# Design review: a nanobody against a bacterial carrier domain-containing protein

The starting design is a nanobody (VHH) that sits against helices and adjoining loops of its target, a bacterial carrier domain-containing protein. All structures and binding outcomes here come from computation, not measurement.

Target sequence: MKDKVIEILKDNRPDIDDVENAELVEDGLLDSFDIVTLVSEFDKAFGISIDGADITPDNFNTVEAIVEMLKKNGAK

Starting design: QVQLQESGGGLVQAGGSLRLSCTTSGFTDDPYVLSWFRQAPGEEREFVGAIISFAFFTDYADSVKGRFTISRDNAKNTFYLQMNSLKTEDTAVYYCARGVGLGGRTYEDVWGQGTQVTVSS

Backbone model:
């Protein structure tokens, strides 16, 4: 799961260096347009529908936070 | 037809508060970003903040963080910009805009006509 999240992040934002260790939201690396795109890509990749209530700055701030949010929404 | 209309602008003293409204019509259920921009005389239009249509995810320009808050009321098809601790440099025409995703970035396809906010000292 983690490797696929990293792959999707790199595919959508190849300009972000060292995405695995980044604070994606706190450092201003992702904006609202990025989040909308990522939600769509994660839904497709994992066959889920992410709950809008879980789409928060904290849940998108790191790769680890994203992985935990995806698990909560039924991703494997 | 998709339309946006801002309202709630006016004259306010520095340190005061004002709430702008952006009423939407003709929108589908497709995801979008609702953004606020502002333009002072002689300046380029500048990003203020944004909210995702289907979630409570917001982002803001550094110059307004902690002072401005975006919210929505789906029952009224309206988004709000709550502006607190206003400064004279916040004086501008404020616009709301709809952004749609198209390979990731910054495409506003519909704009409101703008509402004037004037902050006096």
């Amino acid at each position: 799961m983690k490797d696929k999240v990293i792959e999707i992040l790199k595919d959508n934002r190849p300009d972000i260096d060292d995405v695995e260790n980044a604070e994606l939201v706190e450092d201003g690396l992702l904006d609202s347009f990025d989040i909308v795109t990522l939600v769509s890509e994660f839904d497709k990749a994992f066959g889920i529908s992410i709950d809008g209530a879980d789409i928060t700055p904290d849940n998108f701030n790191t790769v680890e936070a994203i992985v935990e949010m995806l698990k909560k929404n039924g991703a494997k | 037809q998709v339309q946006l209309q801002e309202s709630g602008g006016g004259l306010v003293q520095a340190g005061g508060s004002l709430r702008l409204s952006c009423t939407t019509s003709g929108f589908t259920d497709d995801p979008y970003v609702l953004s606020w921009f502002r333009q002072a005389p002689g300046e380029e239009r500048e990003f203020v903040g944004a909210i995702i249509s289907f979630a409570f995810f917001t982002d803001y320009a550094d110059s307004v963080k902690g002072r401005f808050t975006i919210s929505r009321d789906n029952a009224k098809n309206t988004f709000y910009l709550q502006m607190n601790s206003l400064k004279t440099e916040d004086t501008a025409v404020y616009y709301c805009a709809r952004g749609v995703g198209l390979g990731g970035r910054t495409y506003e396809d519909v704009w409101g006509q703008g509402t004037q906010v004037t902050v006096s000292s």

Numbering runs sequentially along each chain and follows no antibody scheme. In the binder's CDR2, Ile52, Phe54, Ala55 and Phe57 cover a mostly nonpolar patch that includes target Ile35, Val36 and Ile55, while binder Asp59 hydrogen-bonds to target Ser32. From CDR1, Val33 rests on target Ser32 and Phe33. Each candidate is made from the current lead and compared with it, beginning with this design.

## 1. I52Q

Binder Ile52, which lies against target Ser32, Ile35 and Val36, becomes glutamine. The candidate is predicted to bind more weakly and is dropped. It has no reliable pose, but a polar amide is probably a poor partner for the two aliphatic target side chains.

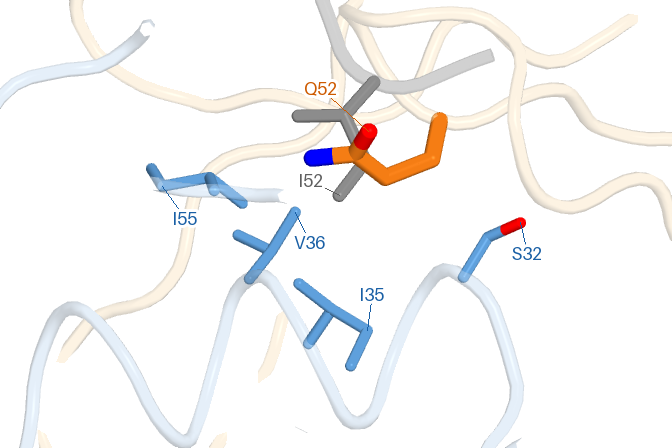
I52Q beside target Ser32, Ile35 and Val36, with the old side chain in gray, the new one in orange and target residues in blue. These views use one predicted model apiece and draw its polar contacts as dashes; the discussion ignores those that don't recur across predictions.

## 2. F56P

Proline replaces binder Phe56, a CDR2 residue that only grazes target Gly52 and Ile55. Predicted binding is tighter, and this becomes the current lead. Pro56 settles against target Ala53. Its ring restricts the backbone and may hold the loop in a shape that suits this surface.

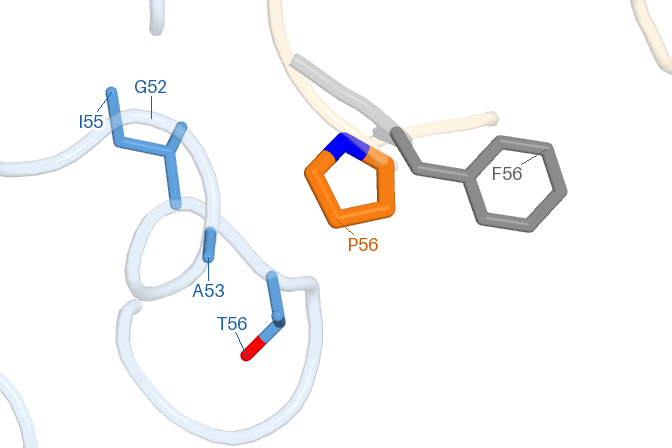
F56P with target Gly52, Ala53, Ile55 and Thr56.

## 3. P56D

Binder Pro56, resting on target Ala53, becomes aspartate. This candidate is predicted to bind more weakly, so proline stays. Asp56 merely brushes target Ile55 and Pro57. Binder Phe54 also loses target Val36, and binder Phe57 loses target Ile55, which suggests that the replacement unsettles the surrounding loop.

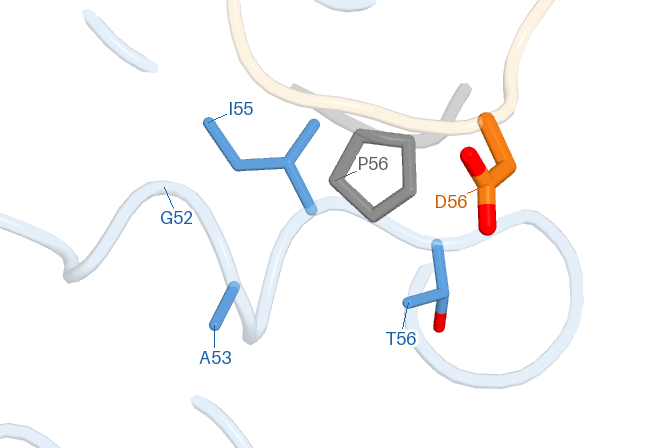
P56D with target Gly52, Ala53, Ile55 and Thr56.

## 4. D59Q

Glutamine replaces binder Asp59, which touches target Asp31 and hydrogen-bonds to the backbone and side chain of target Ser32. Predicted binding is about the same, and the current lead keeps aspartate. Gln59 makes the same contacts, so they do not seem to require a charge. Any relief of repulsion from target Asp31 may be offset by binder Phe57 losing contact with target Ser32.

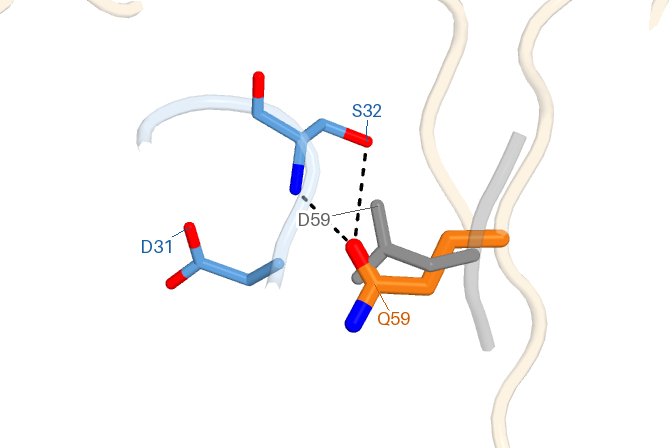
D59Q beside target Asp31 and Ser32.

## 5. G104R

Binder Gly104, in CDR3, has no lasting contact with the target and becomes arginine. The candidate is predicted to bind about as tightly as the current lead and is not kept. Arg104 reaches target Asn12, outside the main patch, where the contact may be too peripheral to matter.

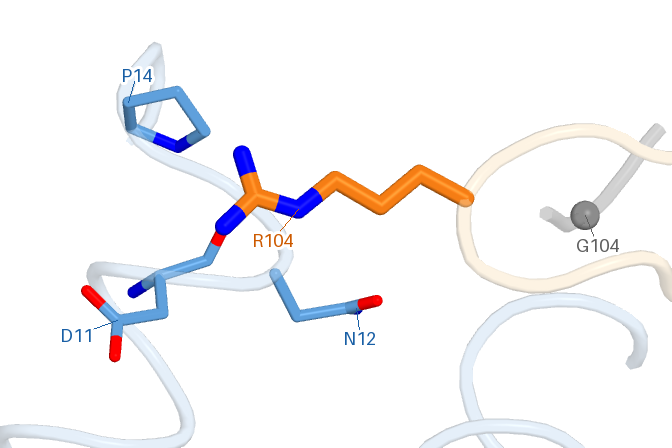
G104R near target Asp11, Asn12 and Pro14, with the old binder laid onto the new pose.

## 6. F57V

Valine replaces binder Phe57, which nestles among target Val25, Ser32, Ile35, Ile55, Thr56 and Pro57. Predicted binding is far weaker, and the current lead stands. No dependable pose emerges. Valine is still nonpolar but probably too short to fill the space the ring occupies.

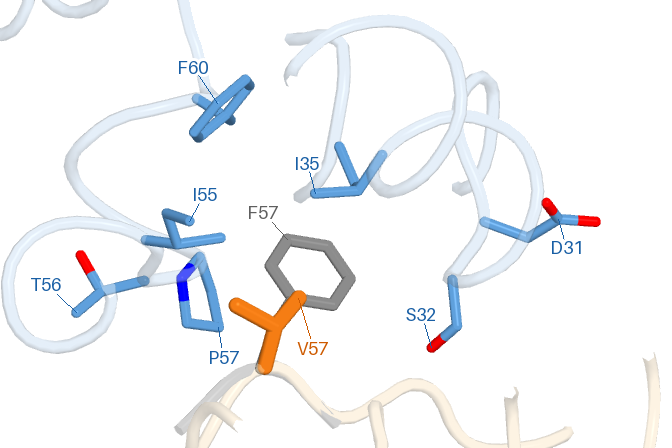
F57V laid onto the earlier design's pose, among target Ser32, Ile35, Ile55, Thr56 and Pro57.

## 7. G101L

Binder Gly101, another CDR3 residue without a consistent target contact, becomes leucine. The candidate is predicted to bind more tightly and takes over as the current lead, carrying Pro56 with it. Leu101 lightly touches target Val36, Thr37 and Ser40. Such faint contacts hardly explain the gain, and reduced loop flexibility may contribute.

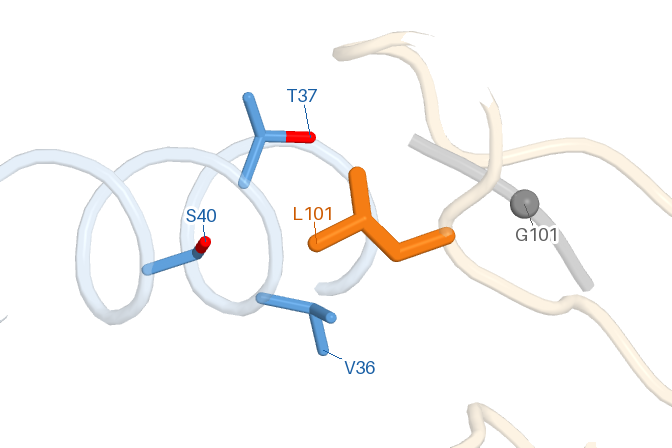
G101L with target Val36, Thr37 and Ser40.

## 8. A55L, F57Y and D59N

Three CDR2 replacements come together. In the current lead, binder Ala55 touches target Ile55, binder Phe57 sits among target Val25, Ile35 and their neighbours, and binder Asp59 hydrogen-bonds to target Ser32. The combination is predicted to bind far more weakly and is discarded. Its pose is uncertain. Leucine's bulk or tyrosine's hydroxyl could crowd the interface, but the three effects cannot be separated.

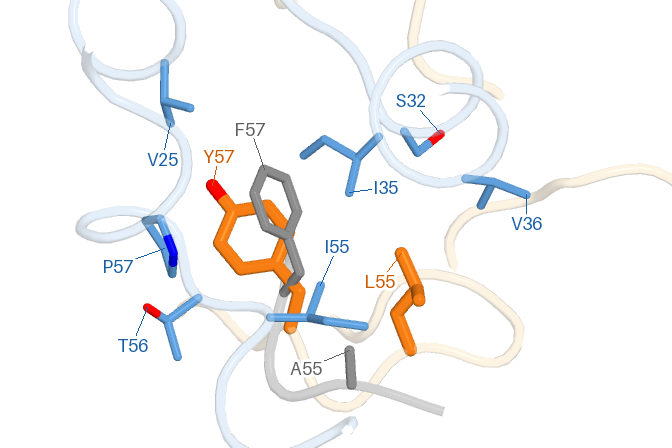
F57Y and A55L with target Val25, Ile35, Val36, Ile55 and Pro57.

## 9. P56T, F57S and L101F

These replacements affect binder Pro56 on target Ala53, binder Phe57 against target Val25 and Ile35, and binder Leu101 at the edge of target Val36, Thr37 and Ser40. Predicted binding is much weaker, so none is carried forward. The candidate cannot be placed reliably. Given F57V, loss of the Phe57 ring is a likely cause, though the other two replacements may add to it.

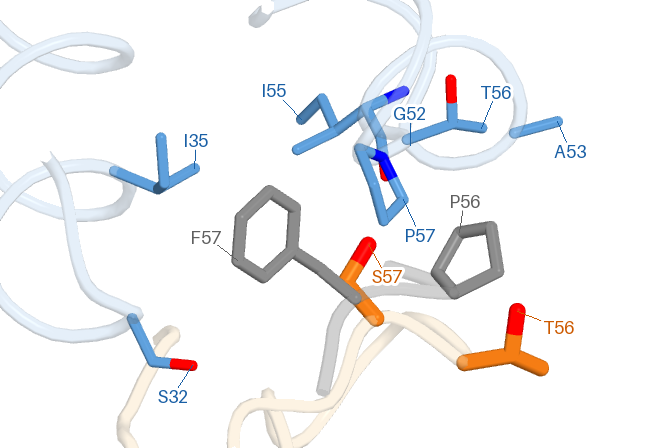
F57S and P56T laid onto the earlier design's pose, near target Ile35, Ala53, Ile55 and Pro57.

## 10. A55I

Binder Ala55, whose methyl group meets target Ile55, becomes isoleucine. This candidate is predicted to bind far more weakly, and alanine stays. There is no trustworthy pose to inspect, but the loop probably lies too close to the target to admit a larger, branched side chain. The same crowding could apply to leucine in candidate 8.

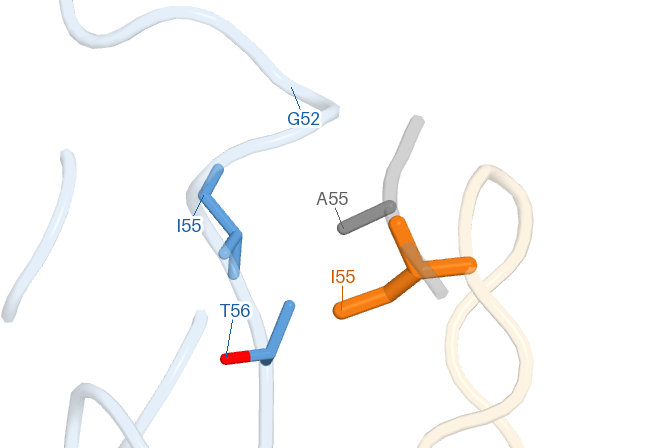
A55I beside target Gly52, Ile55 and Thr56.

## 11. F57H

Histidine replaces binder Phe57, which contacts target Val25, Ser32, Ile35, Thr56 and Pro57. Much weaker binding is predicted, leaving the current lead in place. The candidate finds no settled pose. An aromatic ring alone seems insufficient, perhaps because imidazole is smaller and more polar than this site prefers.

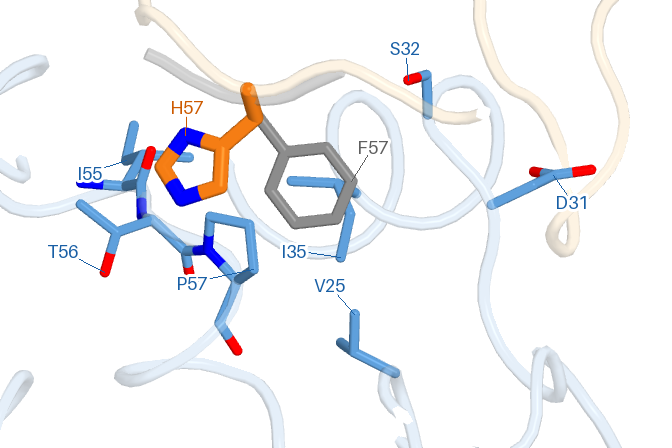
F57H laid onto the earlier design's pose, among target Val25, Ser32, Ile35, Thr56 and Pro57.

## 12. R105H, T106I and Y107F

Three consecutive CDR3 residues change. Binder Thr106 lies on target Phe33 and hydrogen-bonds to target Thr37, while binder Arg105 and Tyr107 skim target Thr37 and Phe33, respectively. The candidate is predicted to bind more weakly and is set aside. Ile106 still meets target Phe33 but lacks the hydrogen bond, and His105 and Phe107 make no persistent contact. The missing hydroxyl is a plausible cause, although it is not tested alone.

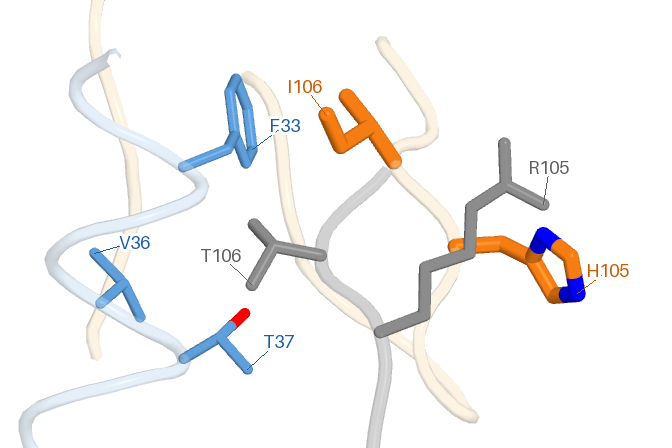
T106I and R105H with target Phe33, Val36 and Thr37.

## 13. F54K, G99A and E108V

This candidate alters both CDR2 and CDR3. Beforehand, binder Phe54 rests on target Val36 and Ile55, binder Gly99 just reaches target Phe33, and binder Glu108 lies against that same residue. Predicted binding is tighter, and all three replacements join the current lead. Ala99 and Val108 both pack against target Phe33, while Lys54 only grazes target Gly52. A more nonpolar surround for target Phe33 may outweigh the lost Phe54 contacts, but no single replacement can be credited.

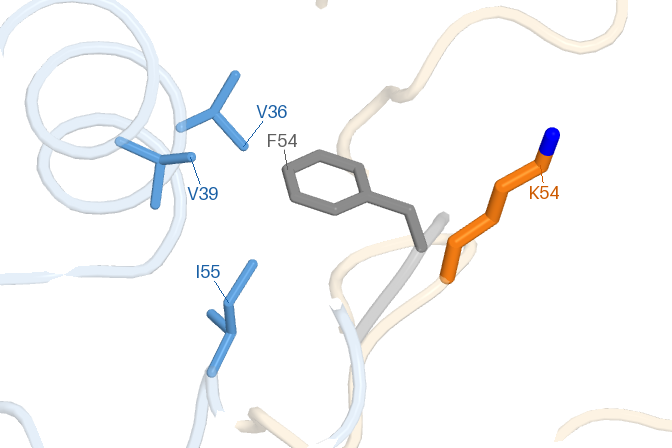
F54K with target Val36, Val39 and Ile55.

## 14. I52E

Glutamate replaces binder Ile52, still seated on target Ser32, Ile35 and Val36. The candidate is predicted to bind far more weakly, so isoleucine remains. No credible pose results. As with glutamine, polarity probably suits this patch poorly, and burying a charge would cost more still.

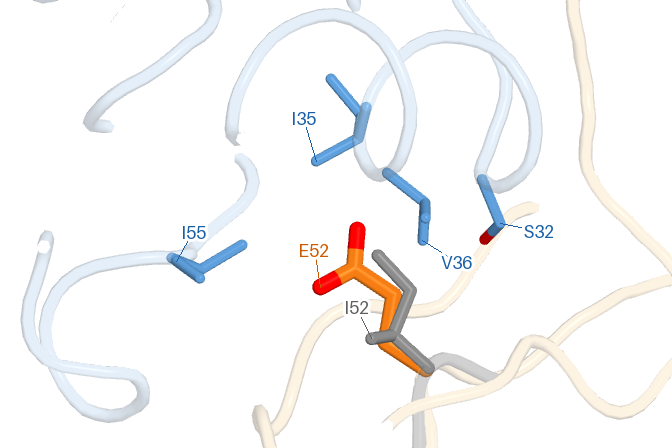
I52E laid onto the earlier design's pose, beside target Ser32, Ile35 and Val36.

## 15. D109F

Binder Asp109, in CDR3, makes no stable target contact and becomes phenylalanine. Far weaker binding is predicted, and the current lead is unchanged. Phe109 reaches target Phe33, but binder Val108 loses that contact. Binder Thr106 also loses its packing against target Val36 and a hydrogen bond to target Thr37. The new ring, or the loss of aspartate, seems to rearrange CDR3.

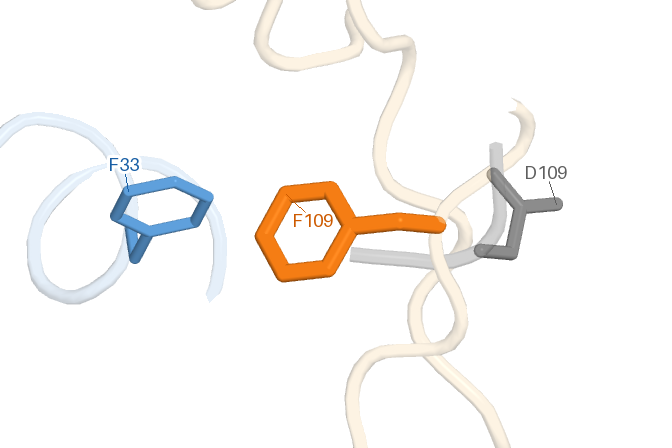
D109F beside target Phe33.

## 16. P56D

Aspartate again replaces binder Pro56, which now lies against target Ala53, Ile55 and Thr56. The candidate is predicted to bind more weakly, and proline is retained. Asp56 forms a backbone-to-backbone hydrogen bond with target Ile55, which apparently does not make up for proline's packing and rigidity.

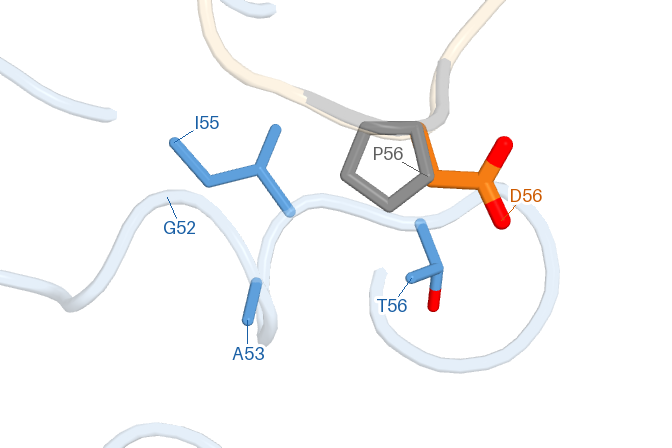
P56D among target Gly52, Ala53, Ile55 and Thr56.

## The resulting design

The best design is candidate 13, which carries F54K, F56P, G99A, G101L and E108V. It is predicted to bind far more tightly than the starting design, and its interface is modelled with confidence.

Final design: QVQLQESGGGLVQAGGSLRLSCTTSGFTDDPYVLSWFRQAPGEEREFVGAIISKAPFTDYADSVKGRFTISRDNAKNTFYLQMNSLKTEDTAVYYCARAVLLGGRTYVDVWGQGTQVTVSS

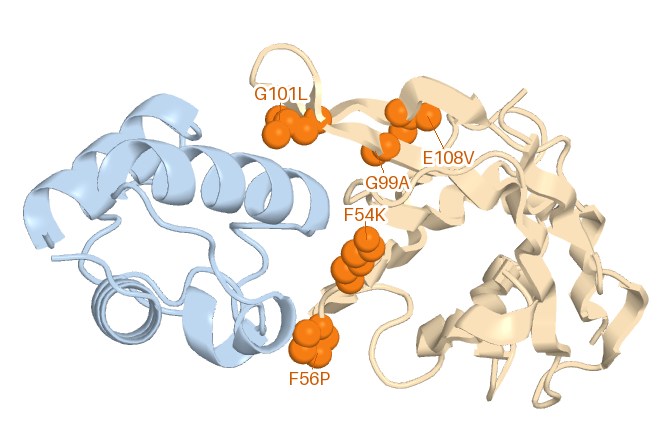
The whole final complex, with the target in pale blue, the binder in pale orange and side chains that differ from the start as orange spheres.

## What this target wants from a binder

The predictions favor a closely fitted, nonpolar CDR2 face over target Ile35, Val36 and Ile55. On the binder, that means an aliphatic Ile52, a small Ala55, a rigid Pro56 and the full phenyl ring of Phe57. Binder position 59 supplies hydrogen bonds to target Ser32, with aspartate and glutamine serving about equally. Position 54 can do without its ring, at least alongside Ala99 and Val108.

Around target Phe33, the predictions favor compact binder side chains: Val33 and Ser35 from CDR1, and Ala99, Thr106 and Val108 from CDR3. Binder Thr106 also hydrogen-bonds to target Thr37, on which binder Leu101 rests in the final model.

The binder changes that the predictions disfavor are polarity or charge at 52, bulk at 55, aspartate at 56, a smaller or more polar side chain at 57, and phenylalanine at 109. A new contact is not enough to improve predicted binding, particularly when neighbouring residues lose theirs.